# Designing a minibinder against a bacterial DUF2007 domain-containing protein

The target is a bacterial DUF2007 domain-containing protein.

Target sequence: MSVVAVYRPMDEVEARAILAYLKGEGIRAELRVFHNPWEISWLEGRSWGEILVLEEDSERARTVIEDFLSLTSQDEESQKEPPDVS

Starting binder: EKKEEEEEEEEEEEKEKELIDRKLERTLRRAYKRLRPLLKTKRPPEALKDFIEGLQRFLERIKDKPGEEVYRRFRKLIKEAKKKLEELEKEEEE

Predicted complex (target, then binder):
């Protein structure tokens, strides 16, 4: 039984959202954090951590993650933001 | 001259704080958009609980870094997610 990394989130909120989505789809997932509790992962060229799943779930997990990112990407392209600061 | 160096350091610190706020605001916008997909999973209450816990831990780690406005928006997001969770749990009890 081995685990593989299927995604490298930019920050913890993204990581937690993806973990939650995977678990809601019935896929076991873990978060590996590249440690620095005082630094938010906004440094260029560095990922905050990795999403790990069982190798047997890797293809399904990647598909699910891609779907999730597509949903959030569409919202960014529309630039519709709640809350509205204007 | 020492005063000038201190002023330059303060300006760079302010620019860093502003950069952090911009990144966190972008993260906040994405977090709001992610609530709806979580409701479409097979286990919405379980997914929401995980998301809320993650957001609370995230806020604890960044509490001194963002401006008060950004911090408050994250707290508001958590409250909204908790409210949604309570609604889902009520629907299961009926």
């Amino acid at each position: 039984m081995s685990v593989v990394a299927v995604y490298r989130p930019m920050d913890e909120v993204e990581a937690r959202a993806i973990l939650a989505y995977l678990k809601g789809e019935g896929i076991r997932a873990e978060l590996r954090v590249f440690h620095n509790p005082w630094e938010i992962s906004w440094l260029e060229g560095r990922s905050w951590g990795e999403i790990l799943v069982l190798e047997e779930d890797s293809e399904r997990a990647r598909t699910v993650i891609e779907d999730f990112l597509s949903l959030t990407s569409q919202d960014e392209e529309s630039q519709k933001e709640p809350p509205d600061v204007s | 001259e020492k005063k000038e160096e201190e002023e330059e350091e303060e300006e760079e610190e302010e620019k860093e704080k502003e950069l952090i706020d911009r990144k966190l605001e972008r993260t906040l916008r994405r977090a709001y958009k992610r609530l709806r997909p979580l409701l479409k999973t097979k286990r919405p209450p379980e997914a929401l609980k995980d998301f809320i816990e993650g957001l609370q831990r995230f806020l604890e780690r960044i509490k001194d870094k963002p401006g008060e406005e950004v911090y408050r928006r994250f707290r508001k997001l958590i409250k909204e997610a908790k409210k949604k969770l309570e609604e889902l749990e009520k629907e299961e009890e009926e």

All structures here are models, so every effect on binding is a prediction rather than a measurement.

## Helix 1 and its neighbors

Round 1 tries Y32F+L38V+F51W in the binder, and predicted binding is weaker than for the starting design, which remains the running best. The mutations remove a hydroxyl and shorten a leucine in helix 1, and enlarge an aromatic ring in helix 2. Neither design docks convincingly, so there are no reliable contacts to explain the difference.

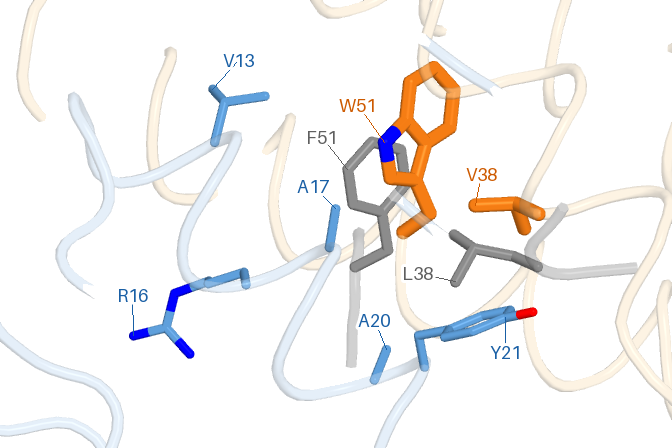
F51W and L38V near target V13, R16, A17, A20 and Y21, with old side chains in gray, new ones in orange and target residues in blue. Throughout, dashed lines are the polar contacts of just the one model drawn; a bond that most other predictions lack is treated as absent in the text.

With T27A+P37V in round 2, predicted binding is stronger, and both mutations enter the running best. A well-defined complex now appears: binder V37 rests against target F68, L71 and T72, while binder A27 grazes target D11 and V13. Replacing proline restores a backbone NH in helix 1, and valine suits that largely nonpolar patch. This is a plausible explanation, though the two mutations are not tested separately.

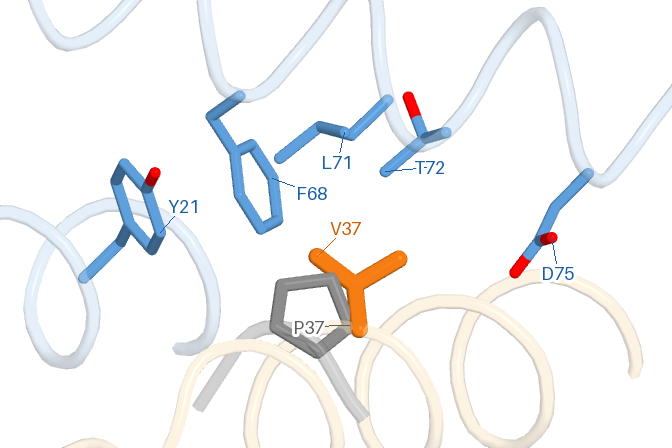
P37V beside target Y21, F68, L71, T72 and D75.

Round 3, R30I+L38Q, makes predicted binding much weaker and is discarded. In the running best, binder R30 forms salt bridges with target D11 and E44, and binder L38 lies against target A20 and Y21. Isoleucine cannot pair with acids, and glutamine brings a polar amide to a hydrophobic contact. Either could be why the variant has no reliable placement.

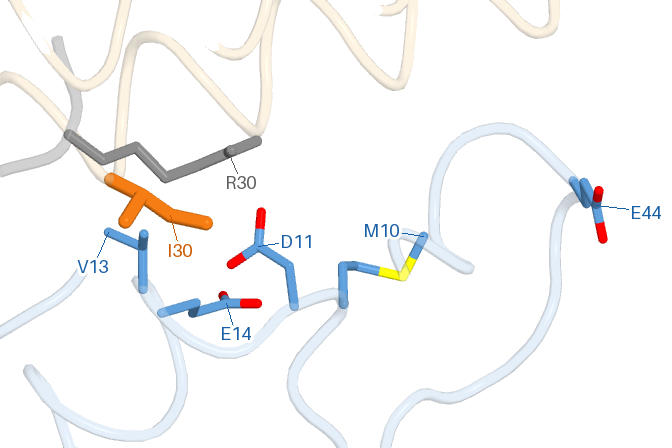
R30I with target M10, D11, V13, E14 and E44.

## Helices 2 and 3 and the loop between them

Round 4 introduces F58H+F74V. Predicted binding is far weaker, and the running best stands. Binder F58, in helix 2, normally contacts target E12, V13, W42 and L43, while binder F74, in helix 3, just reaches target V13. A more polar ring and a smaller side chain probably cover this area poorly and may loosen the binder's own core. The model no longer settles on a pose.

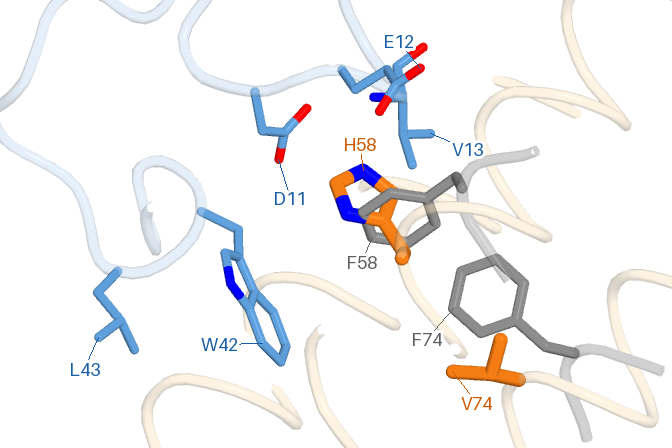
F58H and F74V near target D11, E12, V13, W42 and L43.

E46D+F58M follows in round 5 and gives stronger predicted binding, making it the running best. Binder M58 keeps target E12 and V13 but lets go of W42 and L43. Binder D46 only brushes target K23, as the glutamate did. Meanwhile, binder R30 gains contact with target V13 and loses its salt bridge to target E44. Flexible, nonpolar methionine may fit more comfortably here, but the contacts offer no clear explanation.

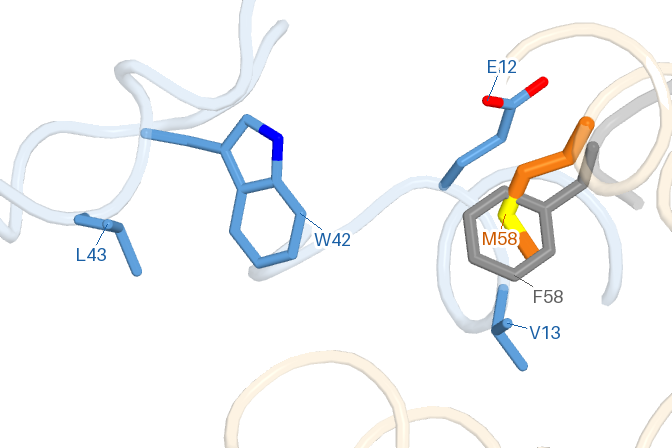
F58M with target E12, V13, W42 and L43.

In round 6, E16I+D64A+K65V leaves predicted binding much weaker, so none of the three is kept. The variant fails to dock reliably, yet binder E16 (helix 1) and D64 (helix 2) had no steady target contact, and binder K65, in a loop, only skimmed target W38. Those contacts don't account for the result.

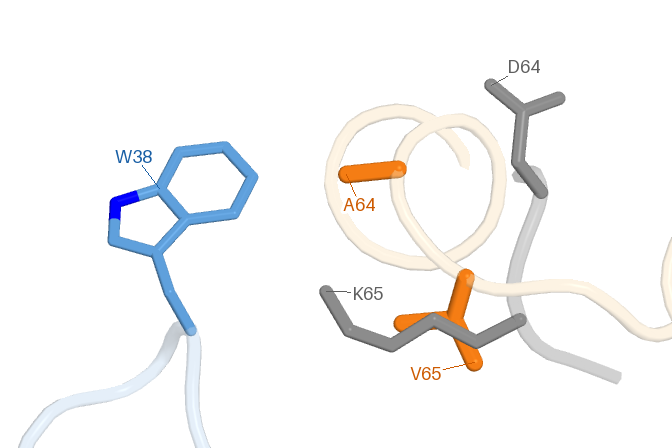
K65V and D64A near target W38, with the variant laid onto the earlier design's pose.

## Helix 1 along target A20, Y21 and T72

Round 7 tests K33I+L38F: predicted binding is weaker, and the running best is unchanged. Binder I33 touches target T72, D75 and E76, but gives up the lysine's salt bridge to E76, which binder R34 now engages. Binder F38 adds target A17 to the leucine's A20 and Y21. Elsewhere, binder R30 and A31 lose target V13, and binder T41 loses target Y21. The bulkier ring may be nudging the helix out of place.

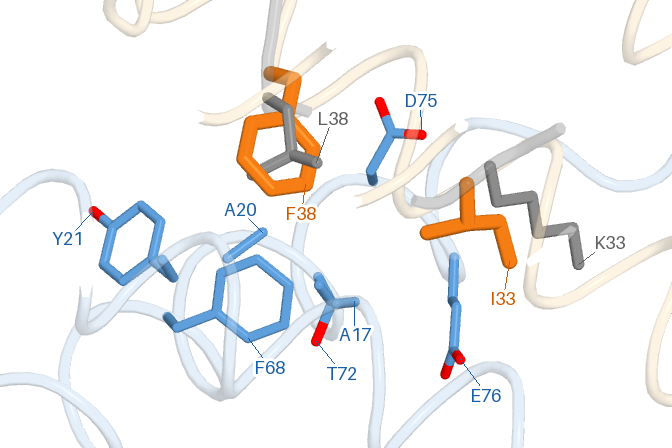
L38F and K33I with target A17, A20, Y21, F68, T72, D75 and E76.

For L38F+T41R in round 8, predicted binding is again weaker, and the pair is dropped. Binder F38 reaches target A17 as before. Binder R41 trades the threonine's contact with target Y21 for packing on target L71 and a salt bridge to target D67. Binder R30 and A31 again leave target V13, and among other shifts, binder R61 comes close to the like-charged target R16. The new salt bridge apparently does not make up for this rearrangement.

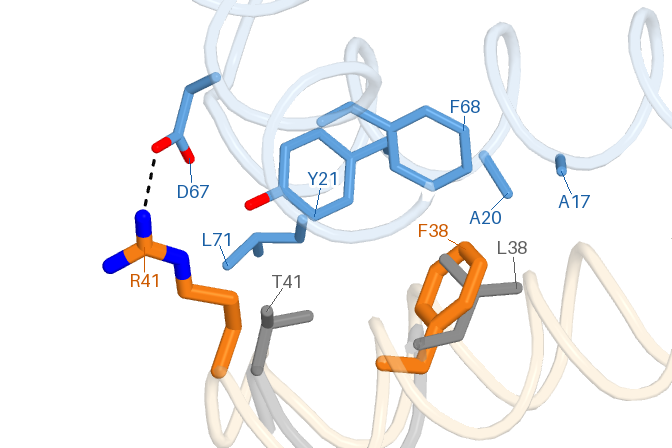
L38F and T41R with target A17, A20, Y21, D67, F68 and L71.

Round 9 brings A31V+L38G, with far weaker predicted binding and no change to the running best. Glycine removes the side chain that covered target A20 and Y21, and it tends to destabilize helices. Valine adds a branch where binder A31 already touched target V13, so crowding is also possible. No dependable pose remains to distinguish these explanations.

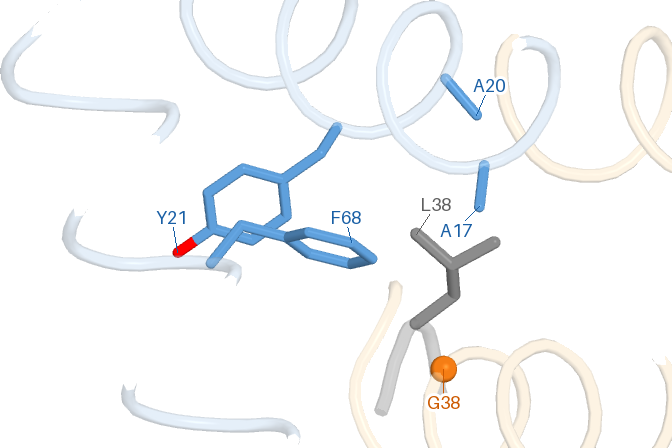
L38G near target A17, A20, Y21 and F68, with the variant laid onto the earlier design's pose.

K23H+R34Y+D64A is round 10. Here predicted binding is stronger, and all three carry forward. Binder Y34 retains the arginine's contacts with target A17, F68 and T72 and adds V13 and E14. Its broad ring seems well suited to spanning these target helices, although the trio shares the credit. Binder position 23 moves from target W42 to L43, and binder A64 makes no steady target contact. Binder K33 picks up target T72, while binder R30 and A31 lose some packing around target D11 and V13.

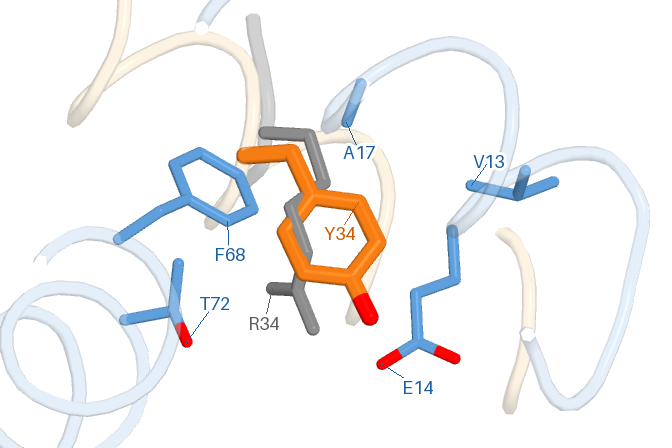
R34Y with target V13, E14, A17, F68 and T72.

Round 11 applies K33I+K65V, and the stronger predicted binding makes this the running best. Binder I33 extends the lysine's contact with target T72 to D75 and E76, and binder R36 gains packing on target D75 and Q79. Binder position 65 has no steady target contact before or after, so improved packing along helix 1 is the likelier cause. Both mutations appeared earlier in weaker variants, which shows why a combination cannot settle the value of each member.

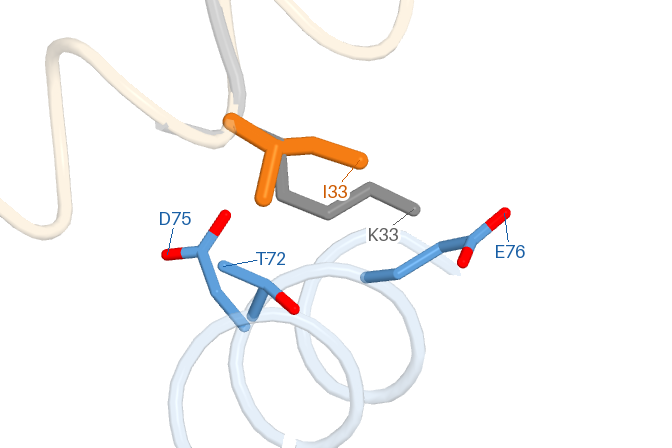
K33I beside target T72, D75 and E76.

Round 12 combines L38F+T41R+D50E. Predicted binding comes out weaker, and the set is rejected. Binder F38 once more adds target A17, while binder R41 abandons target Y21 and only grazes L71. In helix 2, binder E50 preserves the aspartate's salt bridge to target K23 and adds packing on target A20 and K23. However, binder A47 loses those same two residues, and binder P44 loses target G24. The larger side chains may be displacing their neighbors.

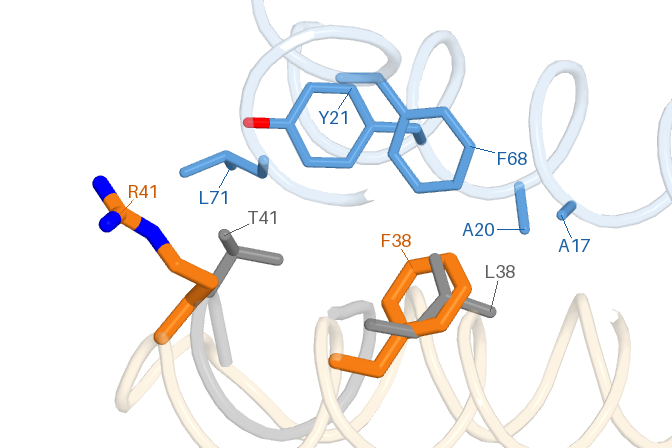
L38F and T41R with target A17, A20, Y21, F68 and L71.

## Around target V13 and the interface edges

E16I+F74Y, in round 13, yields weaker predicted binding and is not retained. Binder position 16 stays clear of steady target contact, and binder V65 gains target W38. Binder F74 had been resting on target V13, whereas Y74 hardly reaches it. The added hydroxyl may be awkward in a nonpolar setting, though an indirect effect of E16I is possible.

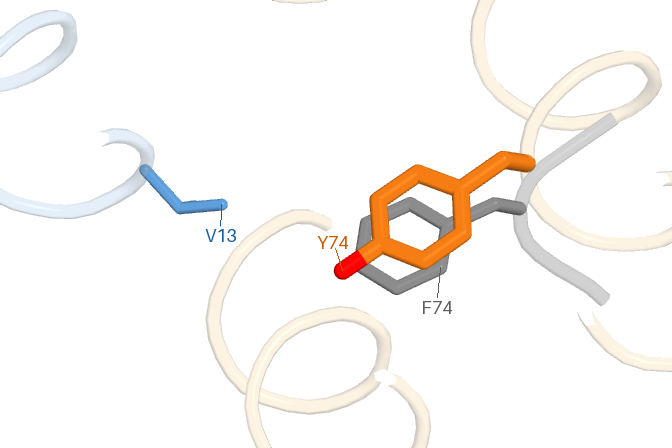
F74Y beside target V13.

Round 14 tries E10R+I20L, and predicted binding is essentially unchanged, so the running best stays. Both sites lie early in helix 1. Binder position 10 has no steady target contact with either charge, and binder L20 adds only a glancing touch on target W38 and L43. That fits a peripheral role for this stretch.

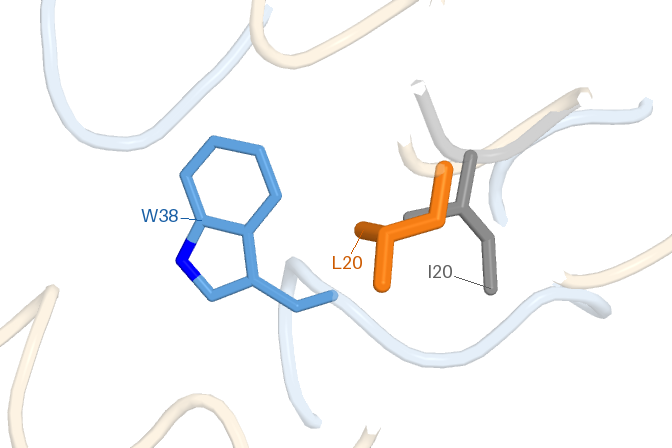
I20L near target W38.

After R36Y+M58H in round 15, predicted binding is weaker, and both are set aside. Binder Y36 still lies against target D75 but loses the arginine's salt bridge to it, along with the contact to target Q79. Binder H58 keeps target V13 but loses the methionine's contact with E12. Losing the charge pair and putting a polar ring beside valine could each contribute.

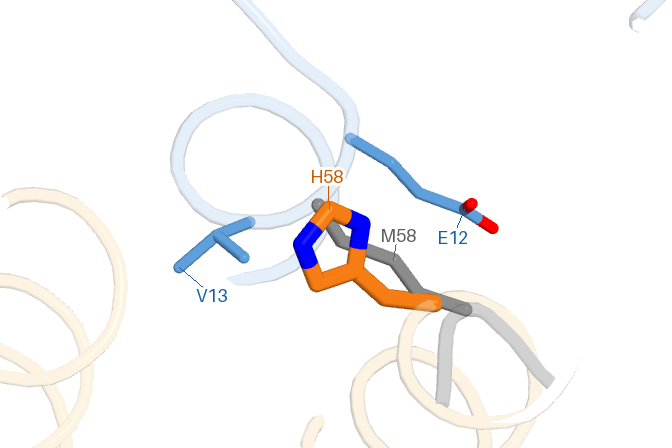
M58H with target E12 and V13.

Round 16 makes R36L+R43Y, giving weaker predicted binding and leaving the running best in place. Binder L36 has no steady target contact, and binder K40 also loses its salt bridge to target D75. In the loop, binder Y43 stays on target G24 and forms a backbone-to-backbone hydrogen bond with it, but loses the arginine's packing on target Y21 and salt bridge to E25. Scattered gains, including a hydrogen bond from binder H23 to target D11, apparently cannot offset three lost charge pairs.

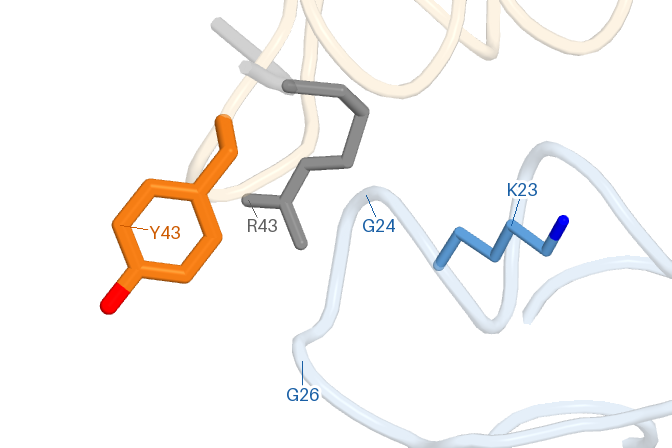
R43Y near target K23, G24 and G26, with the old binder laid onto the new pose.

## The whole interface

The best design overall comes from round 11 and carries K23H+T27A+K33I+R34Y+P37V+E46D+F58M+D64A+K65V. Its predicted binding is far stronger than the starting design's, and its interface is modeled with confidence.

Final binder: EKKEEEEEEEEEEEKEKELIDRHLERALRRAYIYLRVLLKTKRPPDALKDFIEGLQRMLERIKAVPGEEVYRRFRKLIKEAKKKLEELEKEEEE

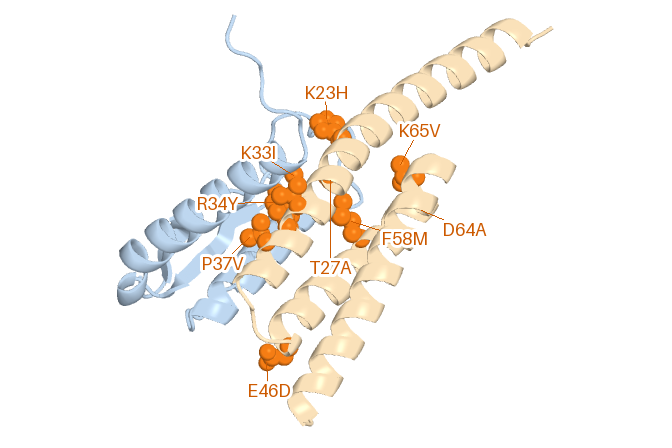
The final complex, with the target in pale blue, the binder in pale orange and side chains that differ from the start as orange spheres.

The predictions favor a closely fitted, mostly nonpolar center carried by helix 1. Binder Y34 spans target V13, A17 and F68, binder V37 covers target F68, L71 and T72, and binder I33 adds packing toward target E76. Binder L38 and T41 sit against target Y21. Target V13 is surrounded by binder A27, L55, M58 and F74, with binder F51 nearby on target R16 and A17.

Around that center, the models favor complementary charges. Binder R30 pairs with target D11, R61 with target E12, R43 with target E25, and R36 and K40 with target D75. Binder D46 and D50 supply negative charge for target K23.

The predictions argue against proline at binder position 37, more polar rings at 58 or 74, valine at 74, arginine at 41, and removing the arginines at 30, 36 or 43. Leucine looks the best fit at 38, since every variant with a smaller, larger or polar replacement has weaker predicted binding. Because the mutations always come in groups, these single-position preferences remain inferences.